# Designing a minibinder for a Leptospira sugar O-methyltransferase domain

One acidic residue stands out on this target: a glutamate on a strand, surrounded mostly by greasy side chains. It is the only negative charge in the site, so a binder has to answer it without spoiling the oily surface around it.

The target is a sugar O-methyltransferase domain protein from Leptospira, and the binder is a 63-residue minibinder made largely of helices. Every structure and every verdict below is a prediction model's view of the interface, not a lab result.

Target sequence: MLKGYTKRGEIKKILEIGGGNGNLSSILYNSLFPIQCILVDLPEMIPICAAYLSKIFPKAKIVLPNEVNKTLPKDYDFLFLTTTGIDLLPKNYVDLSVNCHSFQEMKPKQISIYFDLIQNVTKENGYFFTSNRIEKIPMGRDPYTKIQNELPNRFFEFPWKKSNQILINEISRFSRLVQLDAIGLRLERICK

Starting binder: RRRDFNPRNFFEFLKRLREFSFDSEEFFIDAYLFFRLYSFIYPDDDDFPDGDDFDFFFEYFFR

In silico complex, binder last:
């Protein structure tokens, strides 16, 4: 089977873990339109991302976590969930799952929870695309205090699922252009 | 109405999007990540920019 070939329009539903300020989400939505995007993030980040997307796409339907009852809505352009809402996501629900810049900030247990979620919620032969720093000590404290006991997150040590087909696994060229720390770039085809 | 992809629209959208973004490095990283994803998944889409087109856009627009 040729790798990476998909007909335009076959990606209709995307899960993004850690949408942040919404830059990547906006690019995905505009470029792959029409699609539905599910964004999972912290409660404090969701208002920031939702405000940004509302400004760029004033006609888009945005559903916030407090508008989600016991079942997922069907009609949305952007659906926001907190970590307590991820249990609502059915198996084999999305065509593409994305995580960029956010696994590097999480504790290992939380990373493992999201890897399991992505494996279950992404369709067979769907895609999992991720980019994170090769090595990062998670943010979450004043760097001048002596209290940091956390080990760094290492991209190659993430709980990758062995059943999946690796399509891209490399150090990002873009990081060299802007002189950022080395960034891992990985694309997998989900195999269950 | 469904929108057909046009490479001019991609870069034009990126230019417009940057006007709302305050973190230009993260913006361009996200644009590059999408470029890599799309180019791999849709390798037969001749209307999408190639690597030389993206490198030119990045050099001109970012720096």
């Amino acid at each position: 089977m040729l790798k990476g070939y998909t007909k335009r329009g076959e990606i209709k539903k995307i899960l993004e873990i850690g949408g942040g300020n919404g830059n990547l989400s906006s690019i995905l939505y505009n470029s792959l339109f029409p699609i539905q995007c599910i964004l999972v993030d912290l409660p404090e980040m969701i208002p920031i991302c939702a405000a940004y997307l509302s400004k760029i796409f004033p006609k888009a339907k945005i559903v916030l976590p407090n508008e989600v009852n016991k079942t997922l809505p069907k009609d949305y352009d952007f659906l926001f969930l907190t970590t307590t809402g991820i249990d609502l996501l059915p198996k084999n629900y999305v065509d593409l799952s994305v995580n960029c810049h956010s696994f590097q900030e999480m504790k290992p247990k939380q990373i493992s929870i999201y890897f399991d979620l992505i494996q279950n919620v992404t369709k067979e032969n769907g895609y999992f695309f991720t980019s994170n720093r090769i090595e990062k000590i998670p943010m979450g404290r004043d760097p001048y205090t002596k209290i940091q006991n956390e080990l760094p997150n290492r991209f190659f040590e993430f709980p990758w699922k062995k059943s999946n087909q690796i399509l891209i696994n490399e150090i990002s060229r873009f990081s060299r252009l802007v002189q950022l720390d080395a960034i891992g770039l990985r694309l997998e085809r989900i195999c269950k | 109405r469904r929108r057909d992809f046009n490479p001019r629209n991609f870069f034009e959208f990126l230019k417009r999007l940057r006007e709302f973004s305050f973190d230009s490095e993260e913006f361009f990283i996200d644009a590059y990540l999408f470029f890599r994803l799309y180019s791999f998944i849709y390798p037969d889409d001749d209307d999408f920019p190639d690597g030389d087109d993206f490198d030119f856009f990045f050099e001109y627009f970012f720096r």

That glutamate is the target's Glu170. In the starting model, the binder's Arg36 forms a salt bridge with it, while the binder's Leu33 and Leu37 cover the neighboring strands. Each mutant below was built on the current lead, beginning with this starting design.

## 1. Ile29Glu, Tyr42Phe and Gly51Asp

Basically, combining Ile29Glu, Tyr42Phe and Gly51Asp pushed predicted binding upward, and the mutant became the current lead. On helix 2, Ile29 had packed against the target's Phe174 and Leu180; Glu29 kept Phe174 and added His101. In the loop after that helix, Phe42 held the same neighbors as Tyr42: the target's Thr6, Lys7 and Arg8. Residue 51, at helix 3, had no contact as glycine, but as aspartate it formed a salt bridge with the target's Arg173. That pairing of opposite charges may have helped, though the three changes can't be separated.

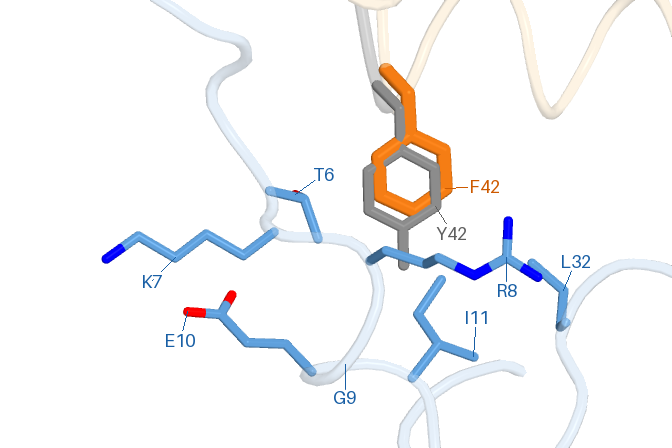
The Tyr42Phe change near the target's Thr6, Lys7 and Arg8, with the old side chain in gray, the new one in orange and the target's residues in blue. Each close-up shows one of several predicted models, with close polar atoms joined by dashes; the text follows the consensus of the predictions, so the two can differ.

## 2. Glu26Lys and Phe58Leu

When Glu26Lys and Phe58Leu were modeled together, the complex with the target was destabilized, so the lead stayed as it was. Phe58, on helix 3, had rested against the target's Phe174, Leu177 and Val178; Leu58 kept only a faint touch on Phe174. On helix 2, residue 26 had slight contacts either way, moving from the target's Asn21 and His101 to Asn23. The binder's Asp51 also lost its salt bridge with Arg173. A likely factor is that leucine is smaller than phenylalanine and lacks its aromatic ring, but Glu26Lys may share the blame.

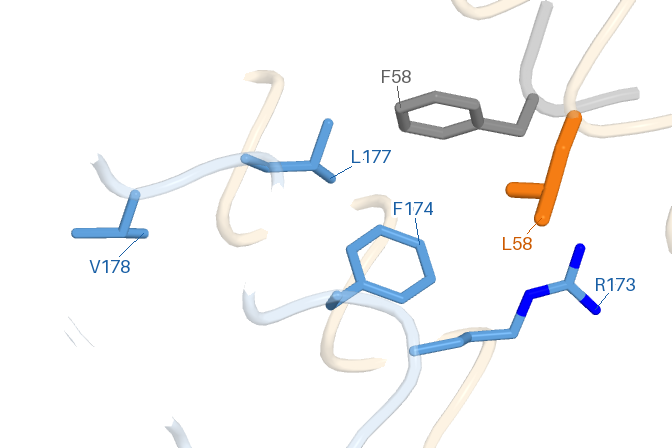
The Phe58Leu change beside the target's Phe174, Leu177 and Val178.

## 3. Phe13Ser

Phe13Ser likely favors complex formation: the mutant was predicted to be better and became the current lead. Phe13, on helix 1, had packed against the target's Ser26, Ile27, Asn30, Ile56 and Phe57. Ser13 gave all that up for a hydrogen bond to Asn30. Meanwhile, the binder's Asp4 reached the target's Pro34, and Phe5 gained Asn30 and a backbone pairing with Phe33. Leu17 lost some contacts. Perhaps a small polar residue suits Asn30 and leaves room for the binder's first loop to settle.

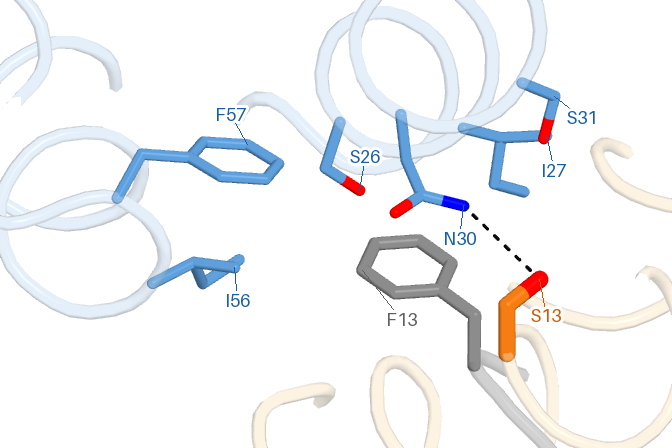
The Phe13Ser change near the target's Asn30, Ile27 and Phe57.

## 4. Asp30Glu, Ile41Arg and Phe58Met

Applied to the current lead, Asp30Glu, Ile41Arg and Phe58Met together strongly disfavored predicted binding, and the mutant was dropped. Near the end of helix 2, Ile41 had nestled against the target's Thr6, Ile11 and Tyr127. Arg41 turned to Arg8 and the backbone of Gly9 instead. Glu30 kept its bond to the backbone of Leu24 but lost the one to His101, and Met58 kept only a trace of Phe174. Placing a positive charge beside the target's Arg8 is a plausible part of the problem, though the changes came as a set.

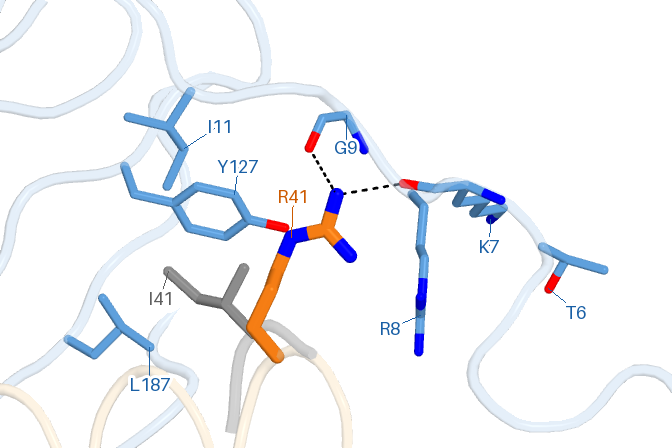
The Ile41Arg change near the target's Arg8, Gly9, Ile11 and Tyr127.

## 5. Glu25Asp, Leu33Phe and Arg36Tyr

With the current lead as the baseline, Glu25Asp, Leu33Phe and Arg36Tyr together were predicted to lower affinity for the target by a wide margin. The lead was unchanged. All three sit on helix 2. Phe33 actually touched more of the target than Leu33 had, keeping Cys100, Phe129 and Ser131 and adding Leu24, Val98, Thr130 and Leu185. Tyr36 swapped the salt bridge with Glu170 for a hydrogen bond, and Asp25 lost a marginal contact. Losing the positive charge opposite Glu170 may have hurt, but no single change can be blamed.

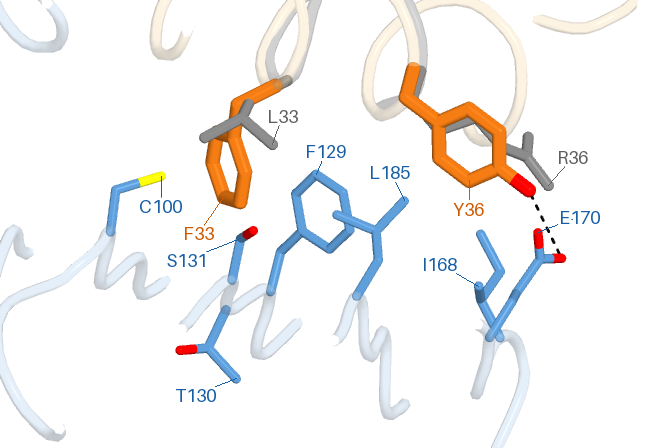
The Leu33Phe and Arg36Tyr changes near the target's Phe129, Ser131 and Glu170.

## 6. Phe20Met

Basically, Phe20Met pushed predicted binding downward, so the lead stood. Phe20, on helix 1, had covered the target's Tyr52, Lys55 and Ile56. Met20 held on to Ile56 alone. New contacts elsewhere, including two at the target's Asn23, did not make up for it. The flexible, non-aromatic methionine seems a poorer cover for this patch.

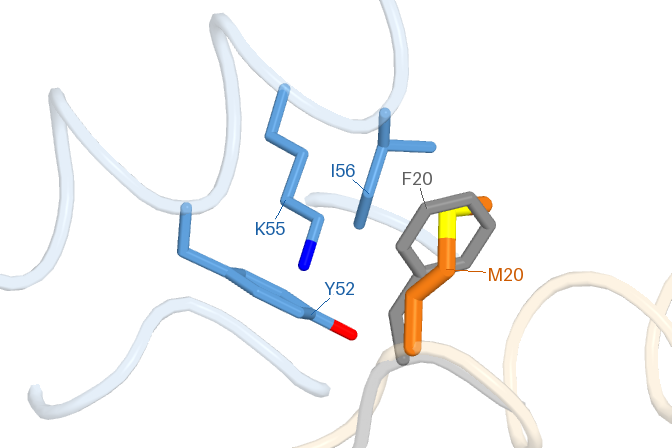
The Phe20Met change near the target's Tyr52, Lys55 and Ile56.

## 7. Pro49Ile

When Pro49Ile was modeled, the complex with the target was heavily destabilized, and the change was not kept. Residue 49 lies in a loop and met nothing on the target before or after. The visible losses were far away, in the binder's first loop: Arg2 left the target's Phe33, Asp4 left Pro34, and Phe5 lost its backbone bond to Arg8. The contacts don't explain why. Proline does restrict a backbone, so a looser loop is one possibility.

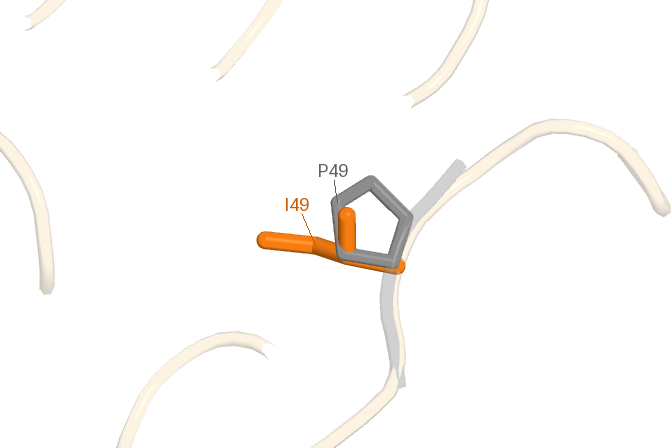
The Pro49Ile change, with no target residue close enough to be drawn.

## 8. Phe5Trp, Glu29Asp and Phe62Glu

The trio Phe5Trp, Glu29Asp and Phe62Glu likely disfavors complex formation, and the lead remained in place. In the first loop, Phe5 had met the target's Arg8, Asn30 and Ser31 and paired with Phe33 through the backbone; Trp5 kept only Ser31. On helix 2, Asp29 gave up His101 and Phe174 for Ser175 and the backbone of Arg176. On helix 3, Phe62 had packed against Val178, while Glu62 touched nothing. Tryptophan's bulk may not fit where phenylalanine did, but the result belongs to all three.

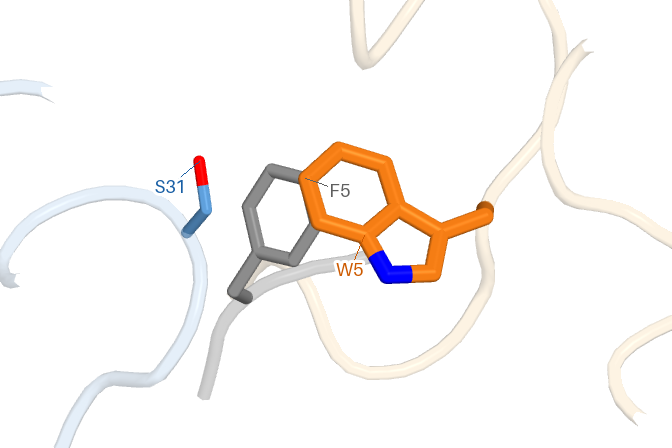
The Phe5Trp change near the target's Ser31, with the old binder laid onto the new pose.

## 9. Glu29Val

Applied to the current lead, Glu29Val was predicted to be roughly binding-neutral, so it was not carried forward. On helix 2, Val29 kept the target's Phe174 but lost His101. Nearby, the binder's Tyr32 gained a hydrogen bond to Arg173, and Arg36 lost its contact with Ile168. Phe174 can evidently sit beside either side chain in the model, which may be why little changed.

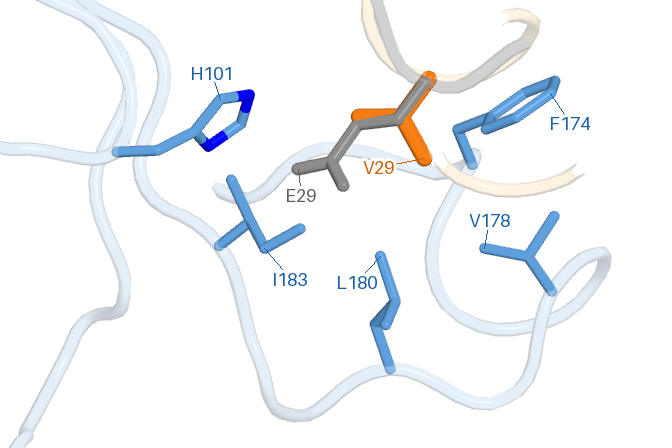
The Glu29Val change near the target's His101 and Phe174.

## 10. Arg3Glu and Phe40Leu

With the current lead as the baseline, Arg3Glu and Phe40Leu together were predicted to raise affinity for the target, and this mutant became the current lead. Residue 3, in the first loop, only grazed the target's Phe33 in both forms. On helix 2, Leu40 kept Ile168 and Leu187 but gave up Leu167. Elsewhere, the binder's Phe5 gained Phe33 and Leu37 gained Leu96. A compact greasy side chain may be enough beside Ile168 and Leu187, though the pair was never split.

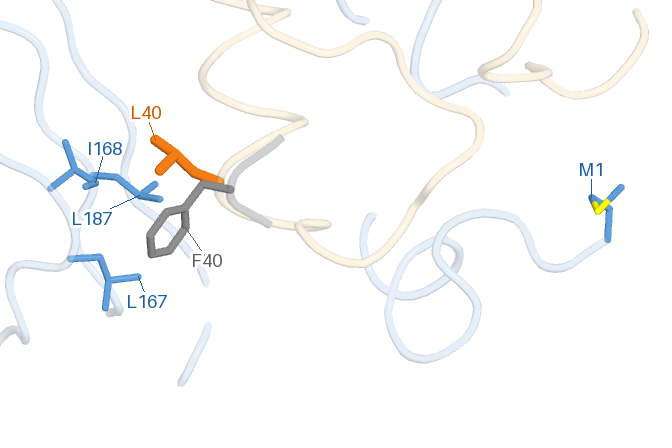
The Phe40Leu change near the target's Leu167, Ile168 and Leu187.

## 11. Ser21Asn, Phe27Leu and Phe58Leu

Basically, Ser21Asn, Phe27Leu and Phe58Leu together pushed predicted binding sharply downward, leaving the lead untouched. Asn21, in the loop between helices 1 and 2, gained a hydrogen bond to the target's Asn23. Leu27, on helix 2, still packed against Ile27 of the target. On helix 3, Leu58 lost both Phe174 and Leu177. That loss of aromatic cover is the clearest local deficit, but not an isolated cause.

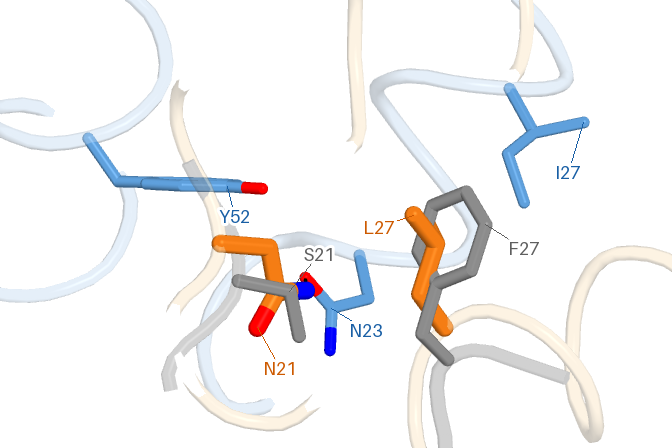
The Ser21Asn and Phe27Leu changes near the target's Asn23, Ile27 and Tyr52.

## 12. Ser13Phe

When Ser13Phe was modeled, restoring the original residue, the complex with the target was strongly destabilized, and serine stayed in the lead. On helix 1, Phe13 regained the target's Ser26, Ile27 and Phe57 and still packed against Asn30, but the hydrogen bond was gone. The binder's Asp4 lost Pro34 and its Phe5 lost Phe33. The large ring may crowd out the first loop's contacts.

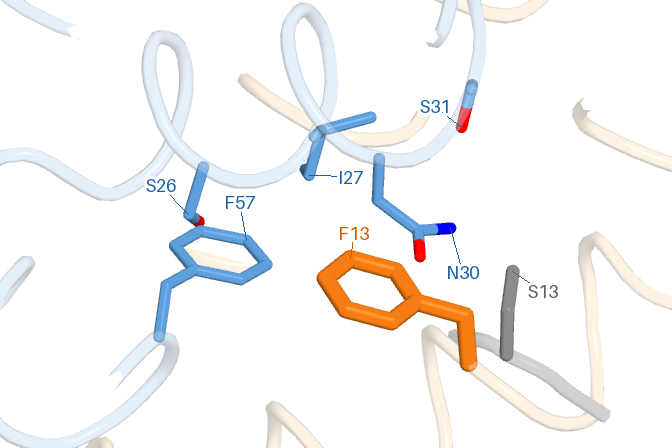
The Ser13Phe change near the target's Ile27, Asn30 and Phe57.

## 13. Pro7Ile and Phe58Leu

Pro7Ile and Phe58Leu together likely disfavor complex formation, by a large predicted margin, so the lead held. Pro7, in the first loop, had only brushed the target's Arg8, and Ile7 lost even that. On helix 3, Leu58 kept Phe174 but not Leu177. The binder's Phe5 also lost its packing and backbone pairing with Phe33. Leucine's smaller reach may contribute, but the two changes can't be told apart.

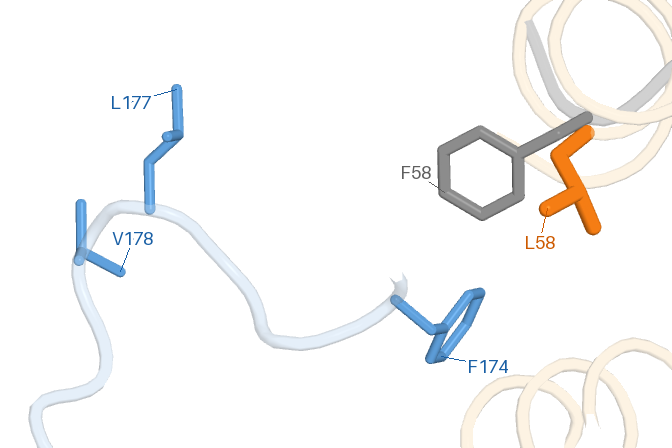
The Phe58Leu change, in the mutant with Pro7Ile, near the target's Phe174 and Leu177.

## 14. Asn9Glu, Ser13Phe and Phe20Glu

Applied to the current lead, Asn9Glu, Ser13Phe and Phe20Glu together disfavored predicted binding, and none was kept. Residue 9, in the first loop, had no target contact in either form. On helix 1, Phe13 again traded the bond to Asn30 for broad packing, and Glu20 kept Tyr52 and Ile56 while forming a salt bridge with the target's Lys55. Once more, Asp4 lost Pro34 and Phe5 lost its pairing with Phe33. Phenylalanine's bulk at position 13 may again be at fault, with the other changes as possible partners.

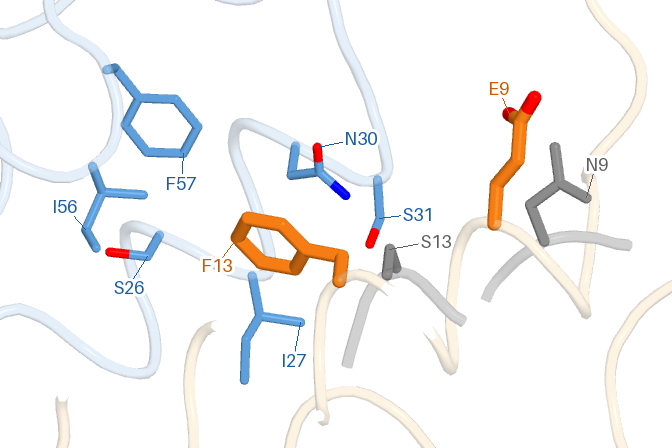
The Ser13Phe and Asn9Glu changes near the target's Ile27, Asn30 and Phe57.

## 15. Phe20Glu

With the current lead as the baseline, Phe20Glu alone was predicted to lower affinity for the target, so phenylalanine stayed. On helix 1, Glu20 kept Tyr52, Lys55 and Ile56 and gained a salt bridge with Lys55. Even so, the binder's first loop lost Pro34 and Phe33. One possible reason is that a charged side chain covers the greasy part of this patch less well than an aromatic ring.

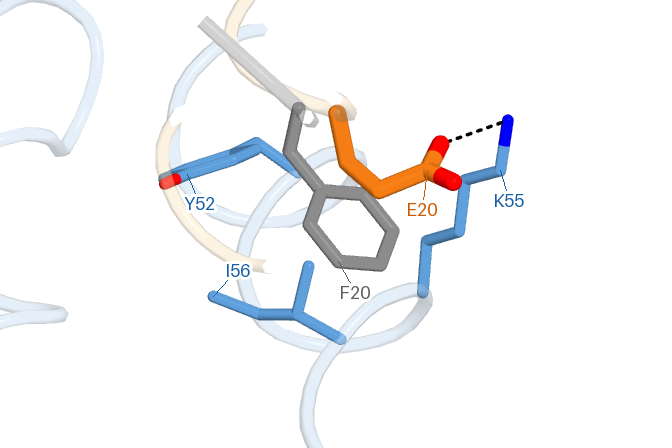
The Phe20Glu change near the target's Tyr52, Lys55 and Ile56.

## The final design

The best design overall was the mutant with Arg3Glu and Phe40Leu, which also carried Phe13Ser, Ile29Glu, Tyr42Phe and Gly51Asp. It was predicted to be far better than the start, with a confident modeled interface. In the final model, the binder's Asp55, not Asp51, forms the salt bridge with the target's Arg173.

Final binder: RREDFNPRNFFESLKRLREFSFDSEEFFEDAYLFFRLYSLIFPDDDDFPDDDDFDFFFEYFFR

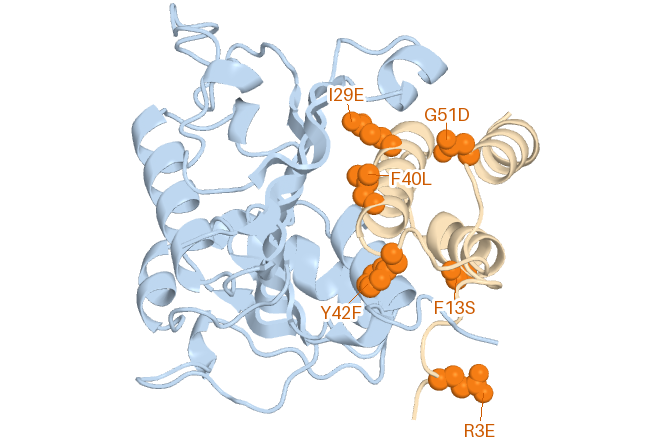
The whole final complex, with the target in pale blue, the binder in pale orange and the side chains that differ from the start as orange spheres.

## What this target wants from a binder

The predictions favor a greasy helix 2 with one well-placed positive charge. Leu33, Leu37 and Leu40 cover the target's strands, while Arg36 answers Glu170; replacing that arginine coincided with a large loss, though in a group of changes. Ile41 is best left greasy, with the same caution.

On helix 1, the clearest lesson is at position 13: small, polar serine beat phenylalanine in both directions when changed alone. Position 20 favors phenylalanine over methionine or glutamate, even though glutamate gained a salt bridge.

On helix 3, Phe58 looks worth keeping against Phe174 and Leu177. Every mutant that replaced it fared worse, but always alongside other changes. Position 29 is more forgiving, since glutamate and valine came out about equal.

In the loops, the predictions favor keeping Pro49 despite its lack of contacts, and protecting the first loop's hold on Phe33 and Pro34. Above all, they warn against counting contacts: extra packing or a new salt bridge did not reliably bring a better prediction.